# Tuning a minibinder against the phosphatase PtpB

The target is the low molecular weight protein-tyrosine-phosphatase PtpB from Jeotgalicoccus.

Target sequence: MSKYLFICTGNTCRSPLAESYARQKFPKTDISSRGLYVAEDTTNSQSLEIIKDEHLPLPSLPQQLTEEDVKDSTLLVMGNGHKEIIKSRWPEANVQLISEYASEETADINDPYGGTKKDYDAVFYQLKHYIDKFKW

Starting binder, 91 residues: GELPRRAARRARRIQRELRADPGEGPREVIRLLREFKDVLAEYERRGGDRRELKNDIRETMMLLMKHAAKYGDPEVEEVMEEVVREMYKEN

In silico complex, binder last:
Amino acid sequence: MSKYLFICTGNTCRSPLAESYARQKFPKTDISSRGLYVAEDTTNSQSLEIIKDEHLPLPSLPQQLTEEDVKDSTLLVMGNGHKEIIKSRWPEANVQLISEYASEETADINDPYGGTKKDYDAVFYQLKHYIDKFKW
Amino acid sequence: GELPRRAARRARRIQRELRADPGEGPREVIRLLREFKDVLAEYERRGGDRRELKNDIRETMMLLMKHAAKYGDPEVEEVMEEVVREMYKEN
Repeated sequence: MSKYLFICTGNTCRSPLAESYARQKFPKTDISSRGLYVAEDTTNSQSLEIIKDEHLPLPSLPQQLTEEDVKDSTLLVMGNGHKEIIKSRWPEANVQLISEYASEETADINDPYGGTKKDYDAVFYQLKHYIDKFKW
Repeated sequence: GELPRRAARRARRIQRELRADPGEGPREVIRLLREFKDVLAEYERRGGDRRELKNDIRETMMLLMKHAAKYGDPEVEEVMEEVVREMYKEN
């Protein structure tokens, strides 16, 4: 059984949205999320607002990516910077951009930091666009 | 206003140093991480609106992460966590 982890920087904004959407769409798939530099212990309030408004399952709380996670999982990252960090620490990691996993596109899912609700909505719809193409 | 323009100039200098290849070893990346943390903290302390800097913050952070990835240095990771905490704290 394959385990999939969505990865962003802090596991508070982007990866919780991806986790929540993917868990609703693929309820039999083992899906969670992690951060590379986890500094907060709760999901960002704007991301939670989207999750509530879209009636999605609550995401896991922010958790640091561990070596054991890397060994057991396919890692789906928001941007090339995340991929570079993971590969530098764990050269054997199974890590791909969400965009590349979904299709032949190569695109980053930008951090909505400092943004408005519109910026968070744009990130959510971009994540939805890619996750809808997943064959899980 | 003057406050966001000064903060943007400081962030863009960090971006230019990172694009110009800041040299060997983790020391310069650590210095730039700490400087960026100070830019964010000072801007917010003076009442700055993060939304006015969002593009510079995003660009600076991506460059810092890219350069930090070159090193498996515990201090780089610790300072990166401090920057992430400053950047993502809610108002």

Every structure here, and every verdict on whether a change helps, hurts or maintains binding, is computed rather than measured.

## 1. M80G+E81L

In binder helix 4, M80 rests against the target's Y37, while E81 grazes its A39. With both replaced, predicted binding is weaker than for the starting design.

L81 reaches target Y37 and A39, but G80 keeps almost no contact with Y37, and binder A69 loses target I85 and S88. Glycine removes a hydrophobic side chain and tends to loosen helices, which may outweigh anything the leucine adds.

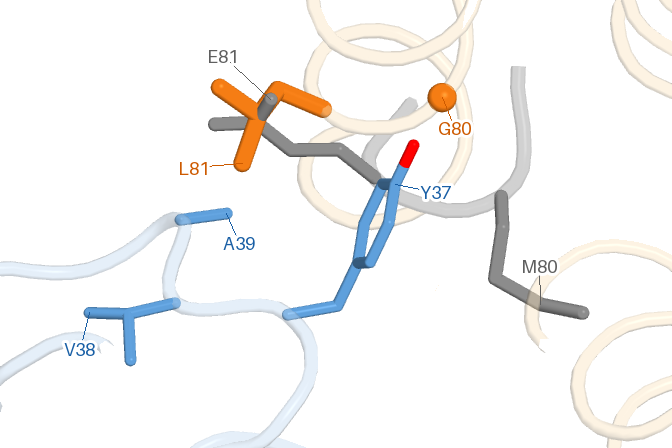
E81L and M80G beside target Y37, V38 and A39, with old side chains in gray, new ones in orange and target residues in blue. Throughout, dashed lines are the polar contacts of just the one model drawn; the text follows the consensus of the predictions, so the two can differ.

## 2. M62E

M62, in binder helix 3, lightly brushes the target's G81 and D108. Replacing it with glutamate leaves predicted affinity about the same, so the starting design stays.

E62 makes no lasting contact, while binder R85 and E90 gain hydrogen bonds to the target. The methionine probably contributes little at this stage.

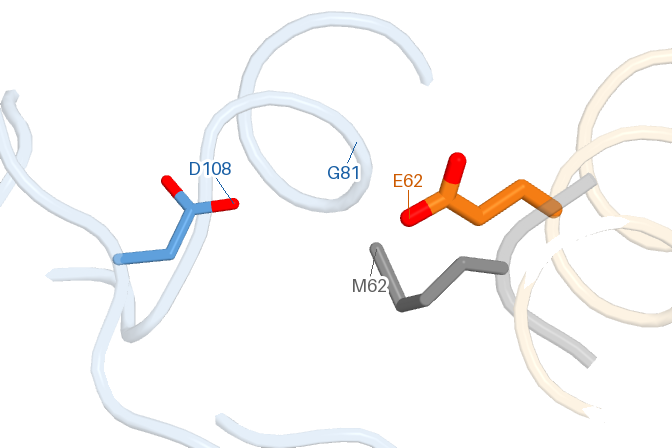
M62E near target G81 and D108.

## 3. E81D

This substitution shortens binder E81, at the fringe of target A39, while keeping its charge. Computed binding goes down.

The variant cannot be placed reliably on the target, so contacts offer no explanation. Aspartate is a poorer helix former than glutamate and may unsettle helix 4.

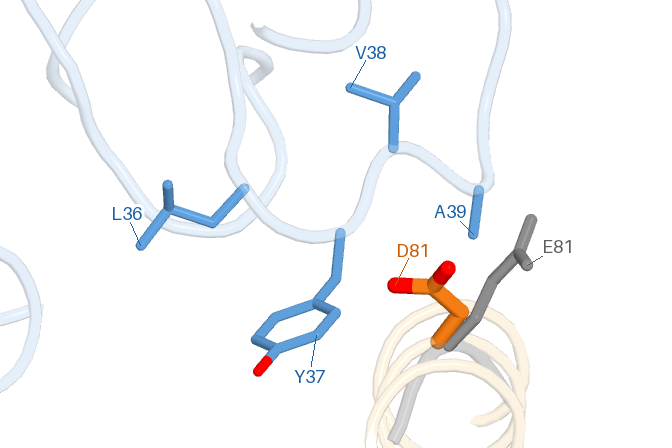
E81D laid onto the earlier design's pose, with target L36, Y37, V38 and A39.

## 4. Y88V+E90S

Y88, in binder helix 4, lies against target T9, C13, D111 and Y113 and hydrogen-bonds to D111. In the following loop, E90 touches target N44 and hydrogen-bonds to S45. The double variant is a far poorer predicted binder.

No dependable bound arrangement emerges. Valine lacks tyrosine's ring and hydroxyl, and serine lacks glutamate's reach and charge, so either substitution could remove an anchor.

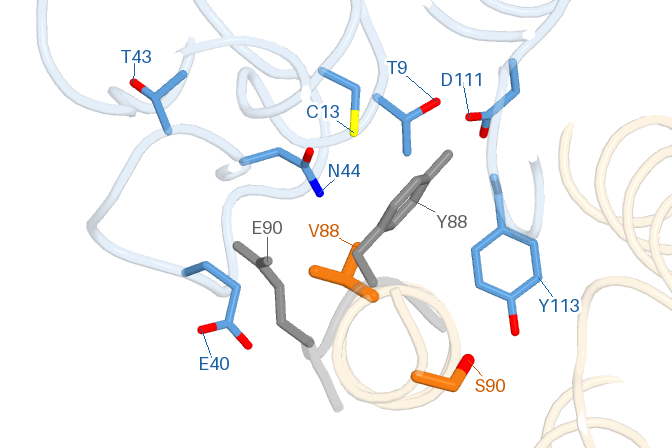
Y88V and E90S laid onto the earlier design's pose, with target residues including T9, C13, N44, D111 and Y113.

## 5. K66L+E77D

K66, in binder helix 3, only skims target E84, and E77, in helix 4, forms a salt bridge with target R89. Predicted affinity is much higher with the pair, and this becomes the best design so far.

L66 settles against E84, and the shorter D77 keeps the salt bridge. Binder R50 now meets target G114, and binder R58 hydrogen-bonds to the backbone of target D111. Helix 3 may be seated more snugly, though neither substitution can be credited alone.

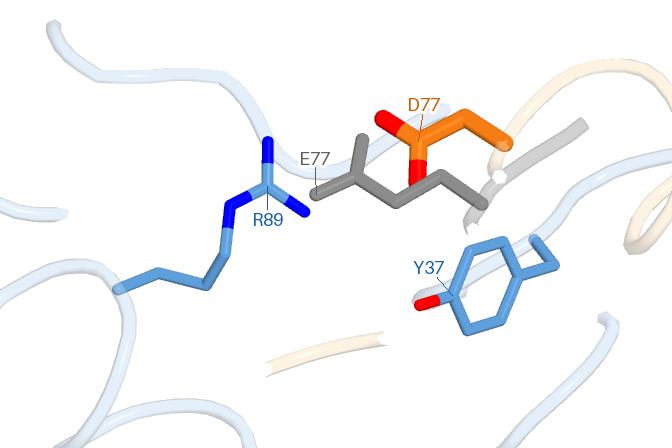
E77D with target Y37 and R89.

## 6. M80R+E90D

Binder M80 leans on target Y37, and the binder's loop residue E90 engages target N44 and S45. Changing both is computed to be strongly unfavorable.

The binder's placement becomes uncertain. Arginine may bring an unwelcome charge into a hydrophobic contact, and aspartate may fall short of S45. Both positions have now appeared in separate losing pairs, but neither has been changed by itself.

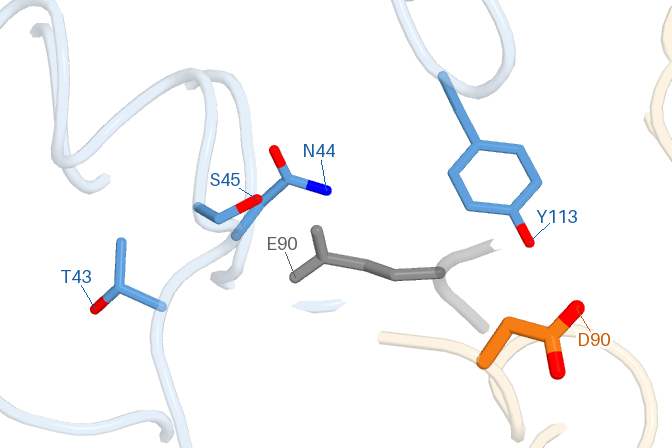
E90D with target T43, N44, S45 and Y113.

## 7. E81I

Back in helix 4, binder E81 makes only glancing contact with target Y37, V38, A39 and Q64. With isoleucine there, computed binding goes up, and E81I joins K66L+E77D in the best design so far.

I81 fits against Y37 and A39. An aromatic ring and a methyl group plausibly favor a neighbor with more nonpolar surface than glutamate or aspartate offers. Leucine makes the same contacts in variant 1, which points to M80G as the likely problem there.

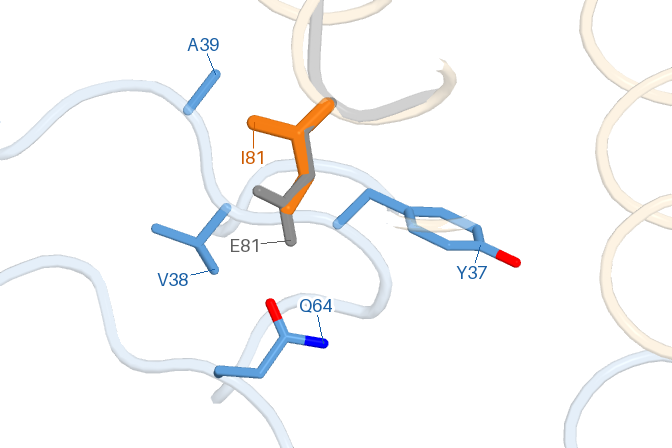
E81I with target Y37, V38, A39 and Q64.

## 8. L40K+M62I+R85V

Binder L40 (helix 2) grazes target Y113, M62 (helix 3) now sits against target G81, and R85 (helix 4) hydrogen-bonds to the backbone of target A39. Predicted binding is far weaker after these substitutions.

There is no trustworthy model of the complex. Lysine could disturb the binder's hydrophobic packing, isoleucine could fit poorly at G81, and a valine side chain cannot make arginine's hydrogen bond. These possibilities cannot be separated.

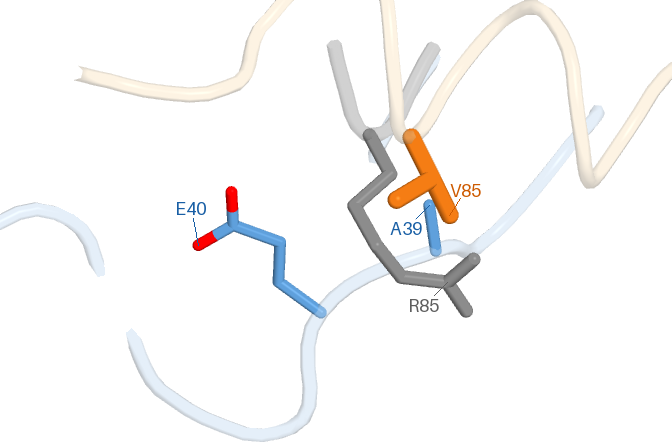
R85V with target A39 and E40.

## 9. K70D+D77L+V84A

K70, in binder helix 3, just reaches target S88. In helix 4, D77 touches target Y37 and pairs with R89, while V84 contacts target A39. Computed binding goes down sharply.

How this variant would sit on the target is unresolved. Leucine cannot form the salt bridge and alanine offers less surface than valine, both plausible costs, though K70D may share the blame.

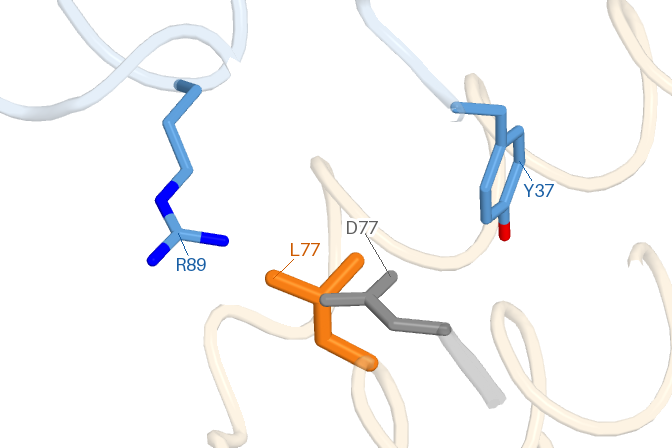
D77L with target Y37 and R89.

## 10. E24M

E24 lies in a binder loop and has no persistent contact with the target. Methionine here is computed to be unfavorable.

M24 does not engage the target either. Elsewhere, binder R50 loses target G114 and binder R58 loses target D111, while E90 gains a hydrogen bond to target N44. Any effect seems indirect, and the contacts do not reveal its route.

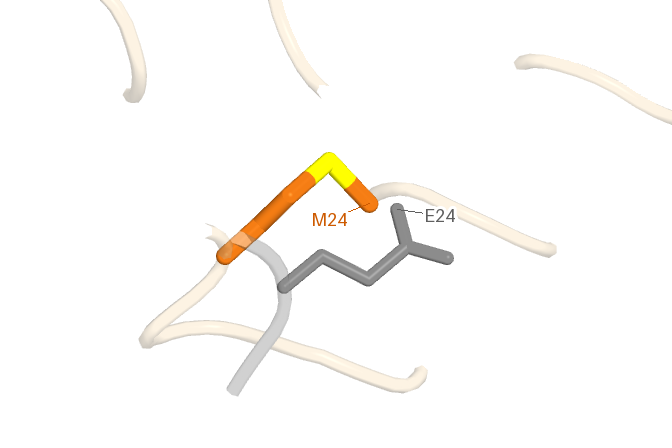
E24M, with no target residue close enough to be drawn.

## 11. I57F+M61L

Both positions are in binder helix 3, where I57 contacts target Y113 and M61 has no regular target partner. Predicted affinity is essentially unchanged, and the pair is not kept.

F57 still meets Y113, and L61 stays unengaged. Contact with target G114 passes from binder R50 to R51, and binder V84 picks up target T9. In this setting, Y113 appears to accept either hydrophobic neighbor.

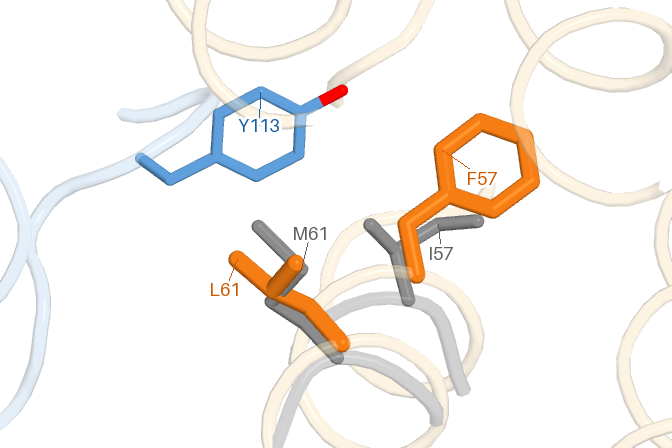
I57F and M61L with target Y113.

## 12. R58I

R58, in binder helix 3, lies along target D111 and Y113 and hydrogen-bonds to the D111 backbone. With isoleucine in its place, computed binding holds level, so the best design so far stands.

I58 still touches D111, and binder K54 takes over the backbone hydrogen bond, which may compensate. The salt bridge from binder D77 to target R89 disappears with no net penalty, suggesting it is not essential.

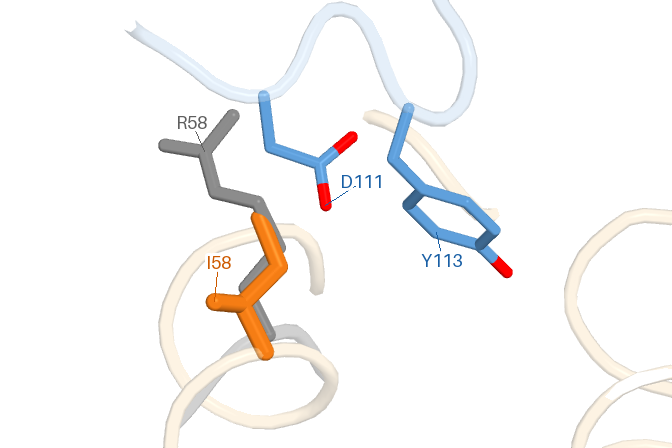
R58I with target D111 and Y113.

## 13. R58I+Y71L

The same replacement of binder R58, beside target D111 and Y113, now comes with a change at Y71, a helix 3 residue without steady target contact. The variant is a comparable predicted binder and is not carried forward.

I58 touches both D111 and Y113, while L71 stays off the target. Binder Y43 and E44 gain contact with Y113 as binder R50 loses it, so gains and losses may cancel.

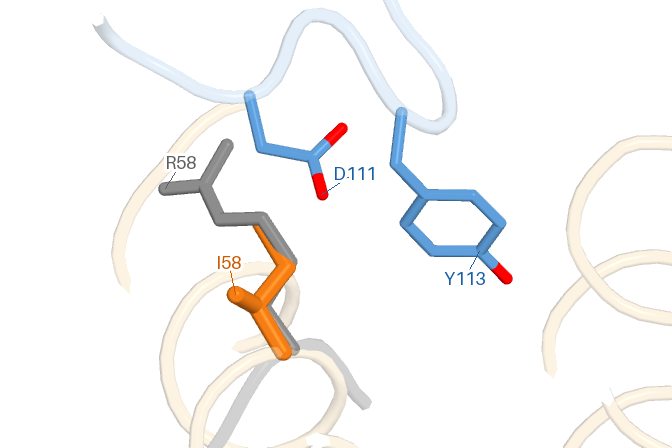
R58I beside target D111 and Y113.

## 14. R50Y

R50, in binder helix 3, rests on the target's loop residues Y113 and G114. Tyrosine at this position gives lower predicted affinity.

Y50 keeps Y113 but not G114, and binder R58 no longer lies snugly against target D111 and Y113. A rigid ring may follow this loop less well than a long, flexible arginine.

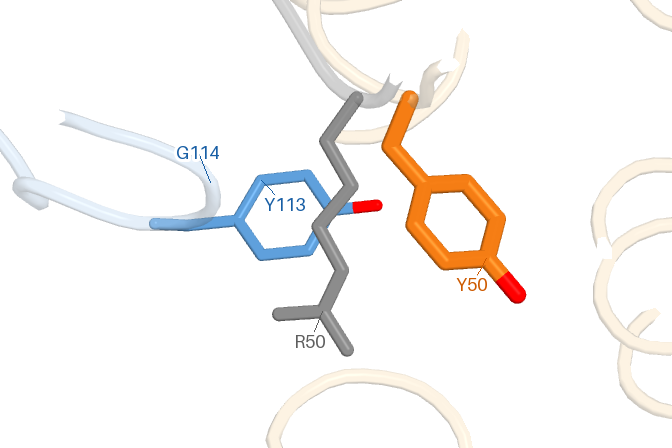
R50Y with target Y113 and G114.

## 15. R51E+I57F

In binder helix 3, R51 brushes target G114 and T116, and I57 sits against target Y113. The result is a poorer predicted binder.

E51 only skims G114, and F57 loses steady contact with Y113. Binder R50 also lets go of that loop, although Y88 and K89 gain backbone hydrogen bonds to it. The reversed charge near target D119 may shift helix 3, but R51E is not tested alone.

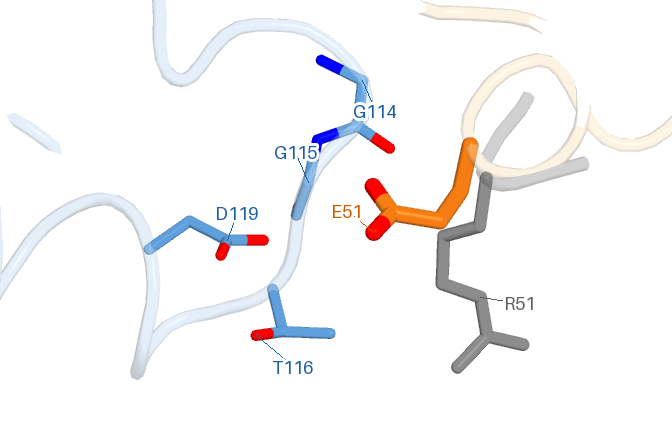
R51E with target G114, G115, T116 and D119.

## 16. E24M+I57F+R58I

This variant changes the binder's loop residue E24, which has no target partner, along with I57, against target Y113, and R58, against target D111 and Y113. Predicted binding is stronger, and all three substitutions enter the best design so far.

F57 meets Y113, I58 meets D111, and M24 stays off the target. Binder R51 gains a salt bridge with target D119, and binder K54 hydrogen-bonds to target N110 and the D111 backbone.

Earlier variants carrying these substitutions are neutral or unfavorable, so the predicted gain seems to depend on the combination. The adjacent hydrophobic residues may position helix 3 so that its charged side chains reach their partners. The contacts do not explain any role for M24.

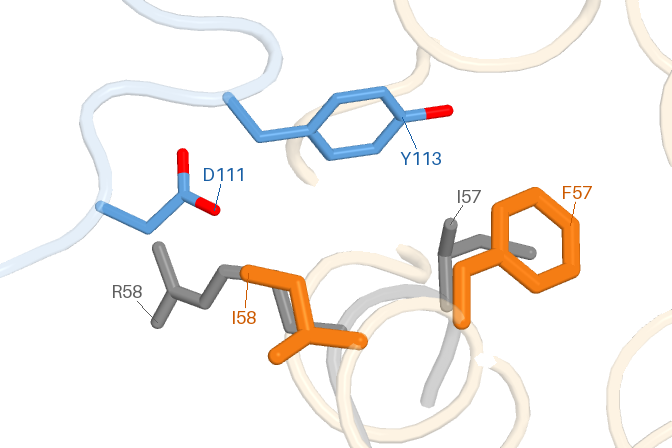
R58I and I57F with target D111 and Y113.

## 17. R51E+M61L+I81R

Binder R51 now pairs with target D119, M61 touches target T9, and I81 covers target Y37 and A39. Replacing all three leaves computed binding about where it was, and none is kept.

E51 puts a like charge near D119, and L61 scarcely reaches T9. R81 lies against Y37 and V38, perhaps using its long hydrocarbon stem much as isoleucine uses its branches. The contacts do not show why trading a salt bridge for repulsion brings no net cost.

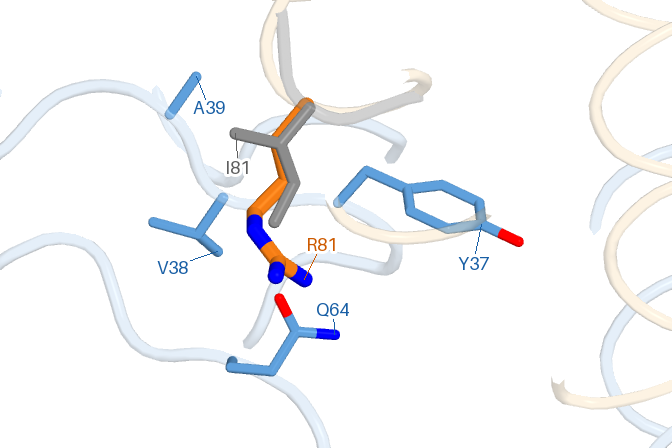
I81R with target Y37, V38, A39 and Q64.

## 18. V39I+R51Q

V39, in binder helix 2, has no lasting target contact, while R51 forms the salt bridge with target D119. The pair is computed to be neutral, and the best design so far is retained.

I39 remains out of contact, and Q51 hydrogen-bonds to D119. An uncharged polar partner appears sufficient there.

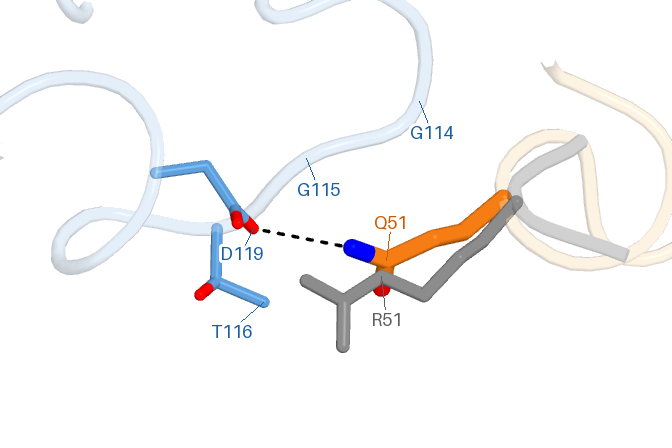
R51Q with target G114, G115, T116 and D119.

## The final design

The overall best is variant 16, which carries E24M+I57F+R58I+K66L+E77D+E81I. Its predicted binding is far stronger than that of the starting design, and its interface is modelled with confidence.

Final sequence: GELPRRAARRARRIQRELRADPGMGPREVIRLLREFKDVLAEYERRGGDRRELKNDFIETMMLLMLHAAKYGDPEVDEVMIEVVREMYKEN

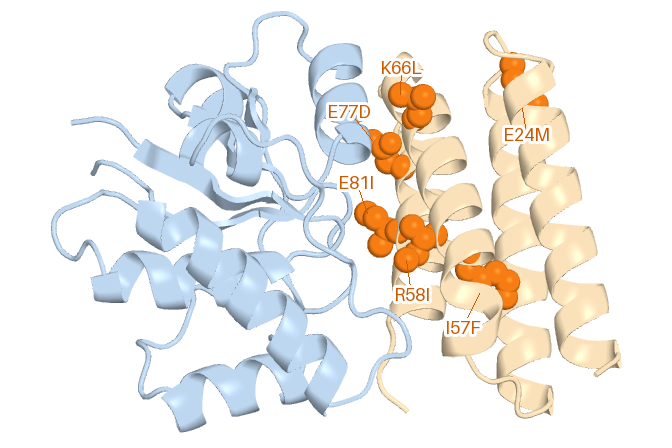
The whole final complex, with the target in pale blue, the binder in pale orange and side chains that differ from the start as orange spheres.

## What PtpB wants from a binder

The predictions favor an interface built from binder helices 3 and 4. Around target Y37 and A39, they favor nonpolar surface from binder M80 and I81, and E81I is the one gain traced to a single substitution. Binder M65 and L66 cover target I85, and D77 adjoins Y37. The benefit of L66 and D77 is known only as a pair.

Along the target loop from N110 to G114, the predictions favor hydrophobic F57 and I58, in company with M24, alongside a flexible R50 and a hydrogen-bonding K54. Binder position 51 is more forgiving, with arginine or glutamine able to engage target D119.

Near the binder's end, the likely anchors are R85 at the backbone of target A39, aromatic Y88 at target D111 and Y113, and the long acidic E90 at target N44 and S45. Variants that shorten these residues have far weaker predicted binding, although each carries several substitutions.

The predictions disfavor aspartate at binder position 81 and tyrosine at 50, and probably glycine or arginine at 80. They also caution against changing K70, D77 and V84 together to aspartate, leucine and alanine, and against judging any substitution from a single background.